# Designing a minibinder around a tryptophan

A tryptophan is the most distinctive residue at this site on the target, a metal-binding protein from Alphaproteobacteria. Around it lie several arginines, a lysine and patches of nonpolar surface. The design is a 93-residue minibinder that faces the site with two helices. All structures and outcomes here are computed rather than measured, with each effect drawn from a comparison of predicted interfaces.

Target sequence: MGVILHVCTTCRAGQPLVEGEPCAGARMGAAIGALAVPEGVTIKPVECLSACKFGPTIALSGPDRWSYLYGPVTEDDAALILDYAAAFAATPDGIVPWRERPSLFRKNVIARLPAPETTT

Starting binder: YDEYYLFVLEFIKEMFEDLEGAKYNYELFIADAKDSMSKIGITLLSASIYKDNGKVTVYLSIRFKNYIYEAAFYLDEKNNEAYYSFYRSEKVQ

Co-folded model of the target and the binder:
């Protein structure tokens, strides 16, 4: 039922750290945190998703679902990200139908993983 | 212009526009699109991707209801040009 939206808050989007300024990932995380969290979605900050070249990045995962790594996404996408996380939560398998996918979530898939199999 | 043709045409336009933006991994884009299009009744029958000297050609064959549709996407990354072709075949067997 519940899905997790991991938000990389330390991602510099491939840019050098600018002294005295929050990085792109920190700005994105703040923008997401300022919005109401949809039911069934838990937001978890994470220091790195190992995709900084394509950052800022987020990940969506949940029970019995494909997991997705997306990037680039930005602070301007915060509302769209949360709306999409709710759509992802509403699926049984993590595959959001084509017409319910904003262009961002069709184009900016860095990787996806199938749902874990039961090994017994 | 029946409703099936127009529905698939809009899907092809959306896919074409997004594919141009997905340039770092066309194969992942197509594989993920196959799963998401299946959710709306569009079946990917085949896909071929050809890359040559900054040009990418994608051929798609899809089914929606009892018809097959063929599309080709032509991307020229060096000249920043792109276009597509699209047509419907007669009913499948």
């Amino acid at each position: 039922m519940g899905v997790i939206l991991h938000v990389c808050t330390t991602c510099r989007a491939g840019q050098p750290l600018v002294e005295g300024e929050p990085c792109a990932g920190a700005r994105m995380g703040a923008a997401i945190g300022a919005l109401a969290v949809p039911e069934g979605v838990t937001i978890k900050p994470v220091e790195c998703l190992s995709a900084c070249k394509f950052g800022p990045t987020i990940a969506l995962s949940g029970p019995d679902r494909w997991s997705y790594l997306y990037g680039p996404v930005t602070e301007d996408d915060a509302a769209l990200i949360l709306d999409y996380a709710a759509a992802f939560a509403a699926t049984p398998d993590g595959i959001v139908p084509w017409r319910e996918r904003p262009s961002l979530f069709r184009k900016n898939v860095i990787a996806r993983l199938p749902a874990p199999e039961t090994t017994t | 212009y029946d409703e099936y043709y127009l529905f698939v045409l809009e899907f092809i336009k959306e896919m074409f526009e997004d594919l141009e933006g997905a340039k770092y991994n066309y194969e992942l884009f197509i594989a993920d699109a196959k799963d998401s299009m299946s959710k709306i009744g569009i079946t990917l029958l085949s896909a071929s991707i050809y890359k040559d000297n900054g040009k990418v050609t994608v051929y798609l064959s899809i089914r929606f209801k009892n018809y097959i549709y063929e599309a080709a996407f032509y991307l020229d990354e060096k000249n920043n040009e792109a276009y597509y072709s699209f047509y419907r075949s007669e009913k499948v067997q």

Each trial makes one or two swaps in the parent, meaning the best design so far. Swaps are always in the binder, and they carry forward only where stated.

## The loop and the two helices

Trial 1. What is the expected affinity change for Y to F at position 24 together with A to Y at position 33?

Result: A large predicted decrease. In the parent, loop residue Y24 rests on target F54 and hydrogen-bonds to the backbone of target G71, while A33 in helix 2 sits against target W98. The variant cannot be placed reliably on the target. The missing hydroxyl or crowding beside the tryptophan could be responsible, but the swaps are not tested apart.

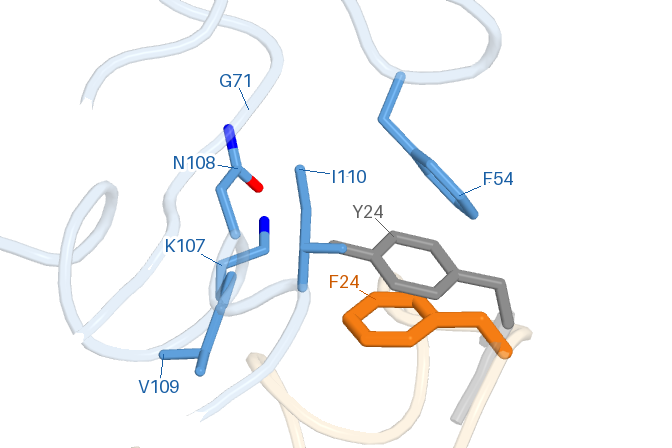
Y to F at position 24, with the old side chain gray, the new one orange and target residues, including F54 and G71, blue. Throughout, dashed lines are the polar contacts of just the one model drawn; the text goes by what most predictions agree on, which may be fewer bonds.

Trial 2. Is D to N at position 18 predicted to be affinity-enhancing, affinity-reducing or affinity-neutral?

Result: Strongly affinity-reducing in the model. D18 in helix 1 forms a salt bridge with target R106, hydrogen-bonds to target S103 and lies against target K107. With asparagine, no convincing bound arrangement emerges. The two side chains are nearly the same size, which suggests that the negative charge matters in this basic patch.

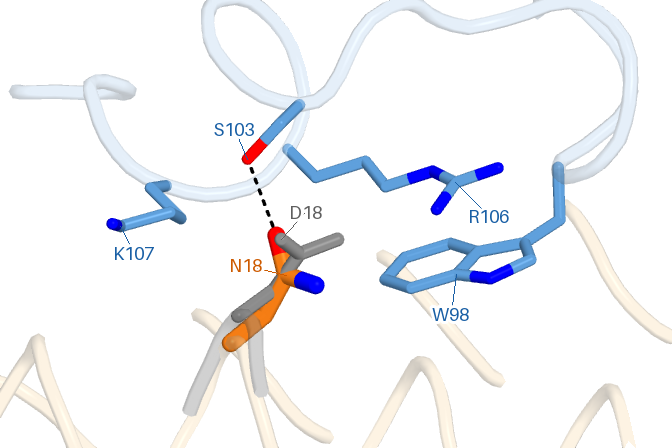
D to N at position 18, beside target W98, S103, R106 and K107.

Trial 3. Would E to R at position 14 leave the design binding any differently from the parent?

Result: Yes, it is predicted to bind far more weakly. E14 in helix 1 hydrogen-bonds to target W98 and pairs with the charges of target R99 and R106. The variant's placement is uncertain, but an arginine facing two other arginines would plausibly be repelled.

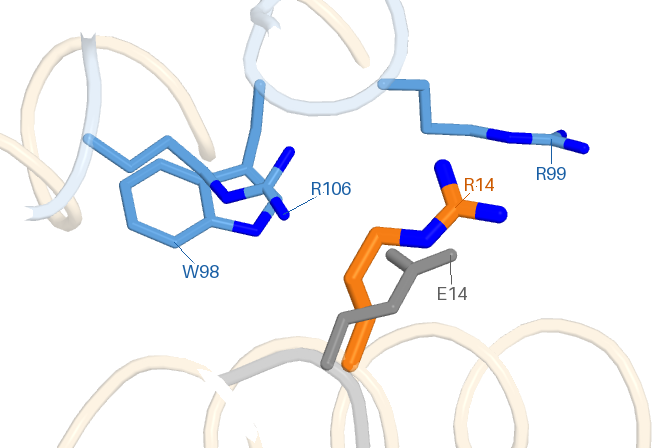
E to R at position 14, with target W98, R99 and R106.

Trial 4. Binding-wise, would I be glad or sorry to have ordered L to Y at position 28?

Result: Probably sorry; predicted binding gets much worse. L28 in helix 2 fits against target V109 and R112. Tyrosine yields no trustworthy complex, perhaps because its long, rigid ring cannot fit where leucine does.

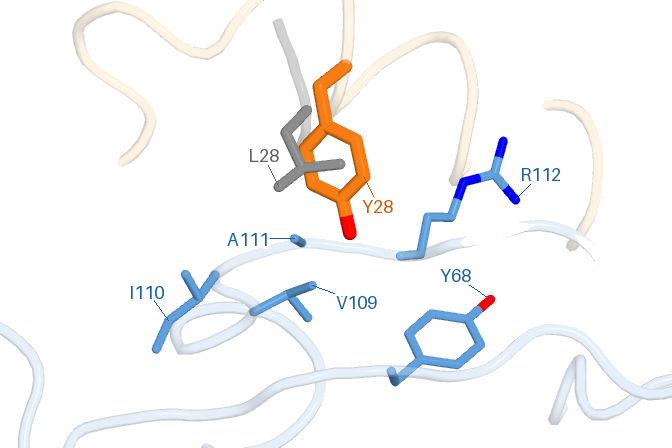
L to Y at position 28, near target Y68, V109 and R112.

Trial 5. How would D to V at position 32 change the binder's engagement with the target?

Result: It greatly weakens modelled engagement. D32 in helix 2 hydrogen-bonds to target Y68 and forms salt bridges with target R101 and R112. Valine can do neither and keeps no stable contact. The binder's E14 also loses its bridge to target R99, and its S36 loses contact with target R101, so the aspartate may help seat the wider interface.

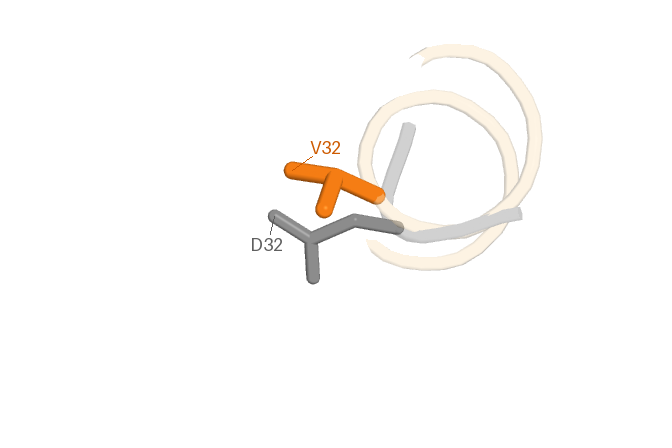
D to V at position 32, with the old binder laid onto the new pose and no target residue near enough to draw.

## Helix 2 and the surface around the tryptophan

Trial 6. Up, down or flat: how does L to V at position 28, with A to S at position 33, affect binding?

Result: Down, by prediction. The shorter V28 still reaches target V109 but no longer R112. S33 touches target W98 as alanine does, and the binder's E14 loses its salt bridge to target R106. Either the shorter reach or a polar hydroxyl beside the ring could account for the drop.

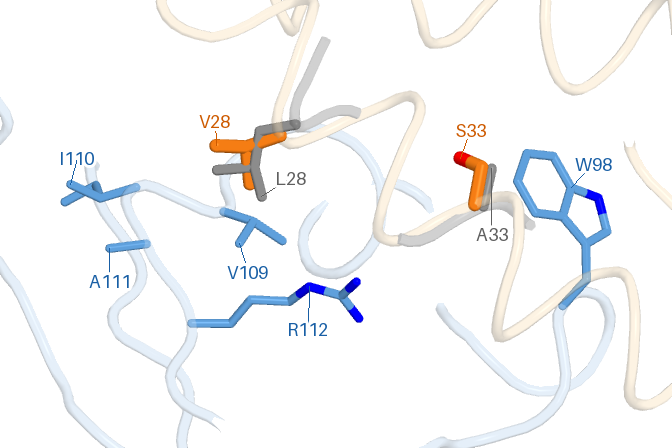
L to V at position 28 and A to S at position 33, with target W98, V109 and R112.

Trial 7. What affinity change is expected from I to D at position 40?

Result: None to speak of is predicted. I40 in helix 2 leans on target W98, whereas aspartate hydrogen-bonds to the backbone of target W98 and R99 and rests against R99. The binder's F11 and M37 gain contact with target R99 and W98 respectively, while its D18 sits less snugly against target R106. Gains and losses appear to balance, and the parent stays.

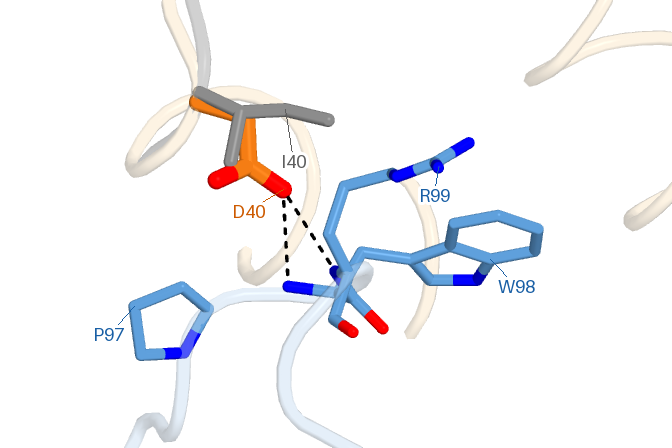
I to D at position 40, beside target P97, W98 and R99.

Trial 8. Which category fits F to Y at position 29: affinity-enhancing, affinity-reducing or affinity-neutral?

Result: Affinity-enhancing, as modelled, and this variant becomes the parent. F29 in helix 2 lies against target R106 and K107, while Y29 keeps only R106. The binder's E14 also loses its bridge to target R106, and its D18 lets go of target S103. A hydroxyl may suit these polar surroundings, but the contacts do not explain the gain.

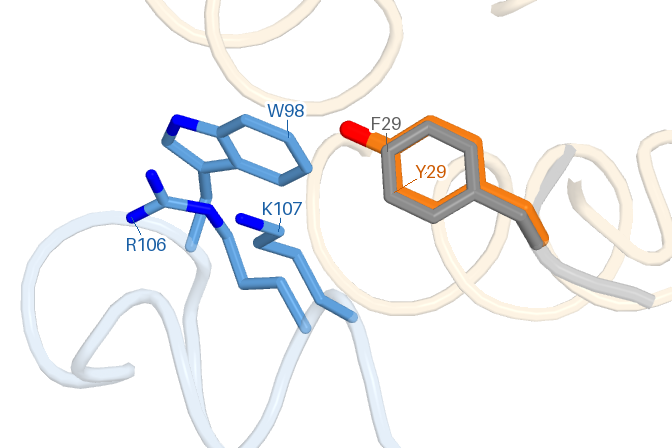
F to Y at position 29, with target W98, R106 and K107.

## Along helix 1 and across to helix 2

Trial 9. Would V to A at position 8, plus G to K at position 21, make binding any different from the parent's?

Result: No, predicted binding is essentially the same. Neither helix 1 position has a lasting target contact in the parent. A8 still has none and K21 only grazes target K107, so both seem peripheral.

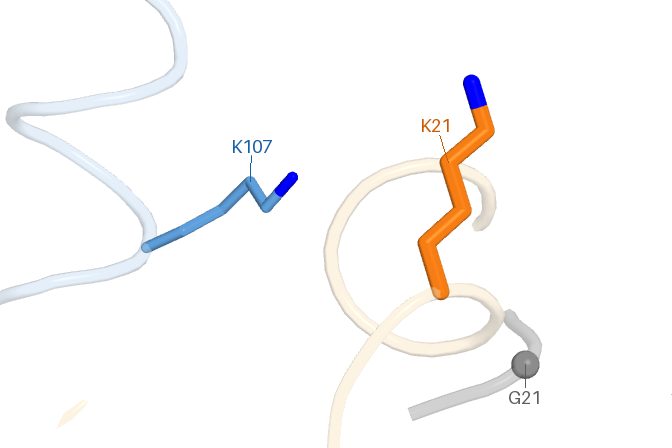
G to K at position 21, near target K107.

Trial 10. As far as binding goes, is E to S at position 10 an order I'd welcome or regret?

Result: Probably one to regret; computed binding is far worse. E10 in helix 1 only brushes target R99, and serine actually gains a hydrogen bond to it. Elsewhere, the binder's Y24 gains a hydrogen bond to the backbone of target K107, while the backbone of its A31 loses one to target R112. These shifts hardly explain so large a drop. Lost long-range attraction to a basic site is one possibility.

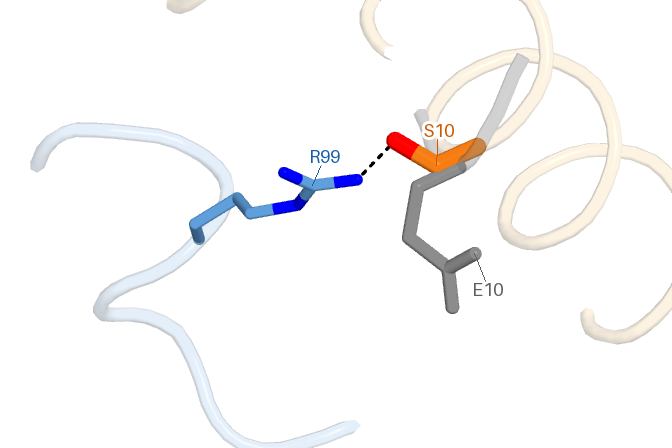
E to S at position 10, next to target R99.

Trial 11. How would L to E at position 9, combined with I to D at position 40, change engagement?

Result: It leaves predicted engagement about unchanged, and neither swap is kept. Position 9 in helix 1 makes no steady contact either way. D40 trades isoleucine's packing on target W98 for hydrogen bonds to the backbone of W98 and R99. The binder regains the E14 bridge to target R106 and the D18 hydrogen bond to target S103, without evident benefit.

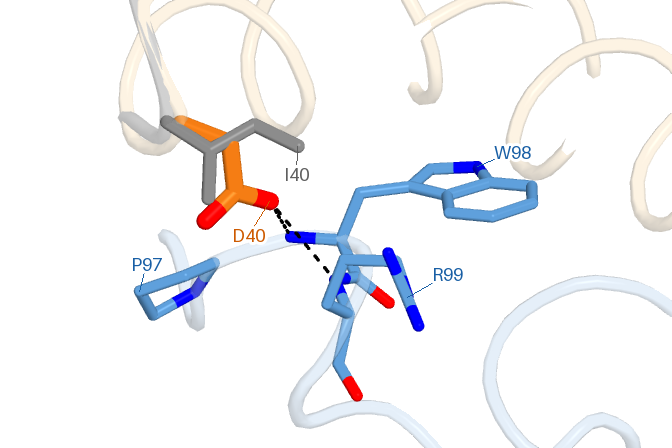
I to D at position 40, shown with target P97, W98 and R99.

## Helix 2 and the first strand

Trial 12. Does binding go up, down or stay flat with L to W at position 28 and S to F at position 36?

Result: Sharply down in the prediction. The parent's L28 meets target V109 and R112. Its S36 nestles against target W98 and R101, sharing a backbone-to-backbone hydrogen bond with W98. The variant finds no dependable bound position. Either large ring might hold helix 2 away from the target.

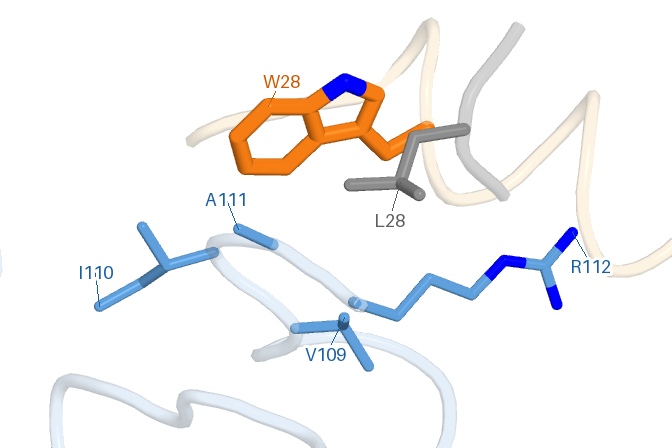
L to W at position 28, alongside target V109, I110, A111 and R112.

Trial 13. What is the expected affinity change for I to D at position 40 with L to I at position 44?

Result: A predicted increase, and both swaps pass into the new parent. D40 again replaces a nonpolar contact with hydrogen bonds to the backbone of target W98 and R99. Position 44, in strand 1, has no stable target contact before or after. The binder's Y29 now reaches target W98, while its E14 loses the bridge to target R99. Since D40 is neutral in trials 7 and 11, I44 may help by adjusting the binder's own packing, but it is never tested alone.

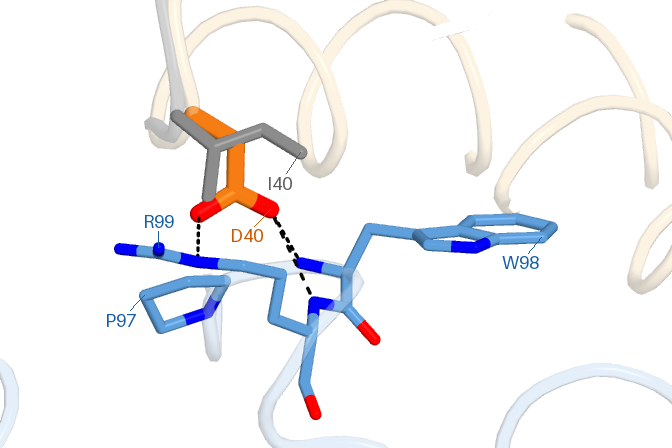
I to D at position 40, facing target P97, W98 and R99.

## The basic patches and the rim

Trial 14. Does D to M at position 32 count as affinity-enhancing, affinity-reducing or affinity-neutral?

Result: Affinity-reducing, by prediction. Methionine lies against target Y68, V109 and R112, but gives up aspartate's hydrogen bond to Y68 and its salt bridges to target R101 and R112. The binder's S36 gains hydrogen bonds to target R101 and the V96 backbone. As with valine, a nonpolar side chain seems a poor substitute for an acid between two arginines.

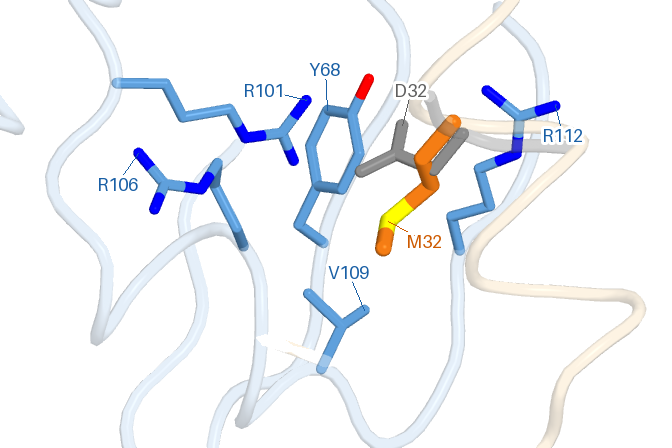
D to M at position 32, among target Y68, R101, V109 and R112.

Trial 15. Would G to K at position 21, on its own, bind the target any differently from the parent?

Result: No, the model shows essentially no difference. Neither glycine nor lysine holds a contact from this spot in helix 1, which agrees with the tolerance seen in trial 9.

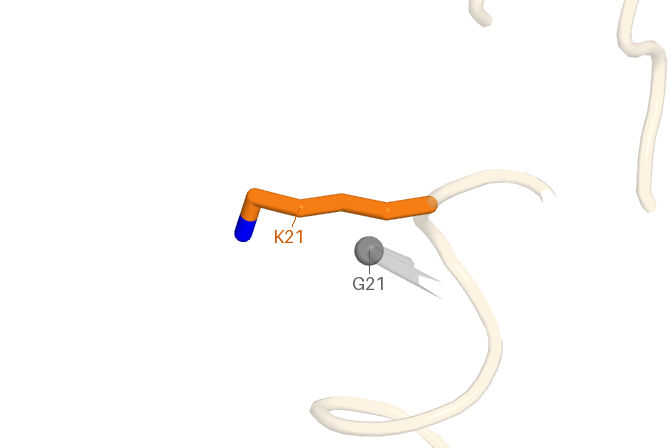
G to K at position 21, with no target residue close enough to show.

Trial 16. For binding, would I be pleased or sorry after ordering D to W at position 18 with D to E at position 32?

Result: Probably sorry; modelled binding falls a long way. E32 keeps aspartate's links to target Y68, R101 and R112. W18 touches target W98, R106 and K107 and hydrogen-bonds to the R106 backbone, but lacks the salt bridge to R106 and the hydrogen bond to target S103. The binder's M15 and Y29 also lose contact with target W98 and R106 respectively. Trial 2 makes position 18 the likelier cause, though the longer acid at 32 may contribute.

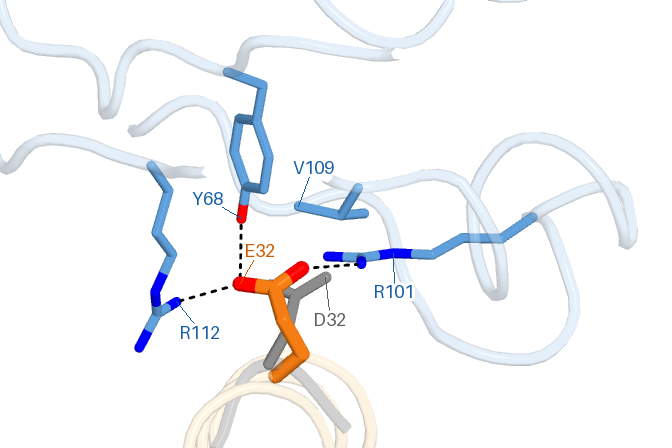
D to E at position 32, with target Y68, R101, V109 and R112.

Trial 17. How would S to A at position 38 and D to Y at position 52 alter engagement with the target?

Result: They leave computed engagement much as it is. Neither position, in helix 2 and strand 1 respectively, holds on to the target before or after. Small contact shifts at the binder's E14 and D18 have no apparent net effect.

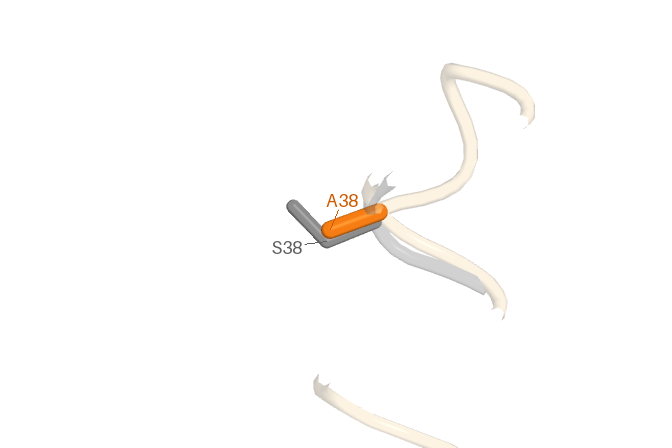
S to A at position 38, with no target residue within drawing distance.

Trial 18. Up, down or flat: what do D to T at position 18 and K to Y at position 39 do to binding?

Result: Far down, as predicted. T18 touches target W98 and R106 but cannot form aspartate's salt bridge. K39 in helix 2 pairs with target D93 and lies along target I95 and P97, whereas tyrosine keeps only P97. The binder's D40 also loses its hydrogen bonds to the target backbone. Both swaps remove a charge pair, so the loss cannot be assigned to just one.

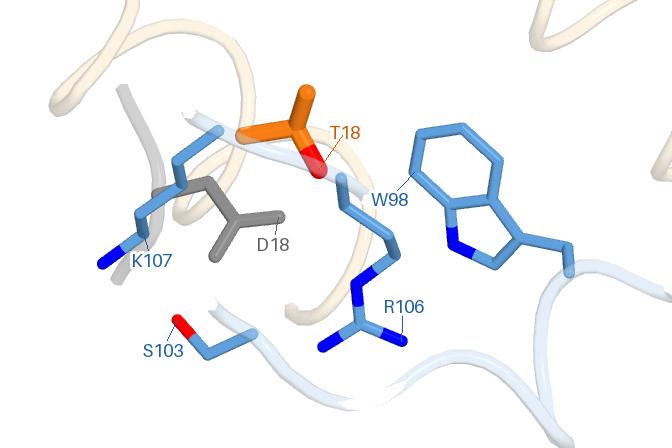
D to T at position 18, beside target W98, S103, R106 and K107.

Trial 19. What change in affinity is expected for A to K at position 31 with D to F at position 35?

Result: A large computed decrease. In the parent's helix 2, A31 just reaches target R112, while D35 forms a salt bridge with it and rests on target I95. The variant gives no reliable complex. Adding a positive charge and removing a negative one near the same arginine could each be costly.

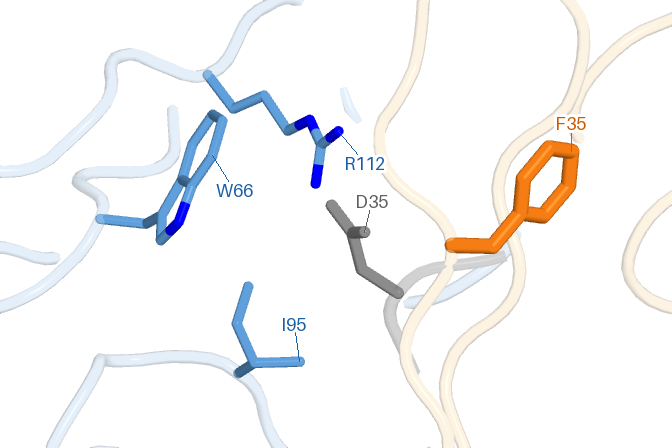
D to F at position 35, with the variant laid onto the earlier design's pose near target W66, I95 and R112.

## The whole interface

The best design overall comes from trial 13. It carries F to Y at position 29, I to D at position 40 and L to I at position 44. It is predicted to bind far better than the starting design, and its interface is modelled with confidence.

Final binder: YDEYYLFVLEFIKEMFEDLEGAKYNYELYIADAKDSMSKDGITILSASIYKDNGKVTVYLSIRFKNYIYEAAFYLDEKNNEAYYSFYRSEKVQ

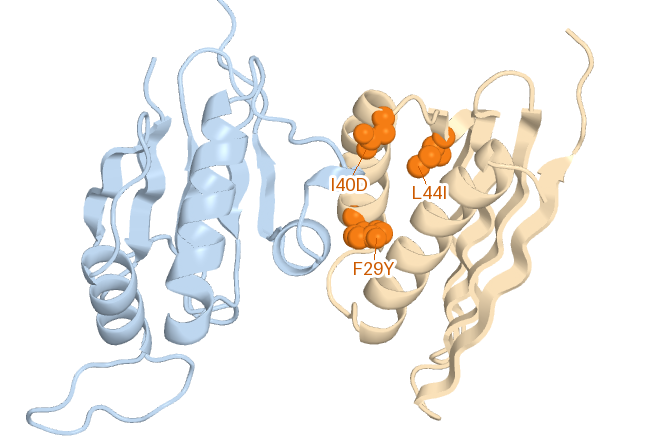
The final complex, with the target pale blue, the binder pale orange and the side chains that differ from the start as orange spheres.

The predictions favor a binder that surrounds target W98 and meets the nearby basic residues with acids. The binder's F11, M15, Y29 and M37 supply aromatic and nonpolar surface for the tryptophan, E14 hydrogen-bonds to it, and the small A33 and S36 sit close against it. Tyrosine is preferred to phenylalanine at position 29. D40 hydrogen-bonds to the target backbone, though it accompanies a gain only when paired with I44.

Single swaps support keeping the binder's acids: D18 by target R106, D32 between target R101 and R112, and E10 and E14 in helix 1. Paired swaps suggest, less firmly, keeping D35 for target R112, K39 for target D93 and Y24 against target F54. At position 28, leucine fares better than any variant with a smaller or larger side chain, though only tyrosine is tested alone.

The predictions argue against removing or reversing these charges, and against bulky rings at position 28 and possibly 33 and 36. Swaps at the peripheral positions 8, 9, 21, 38 and 52 appear tolerated but bring no predicted gain.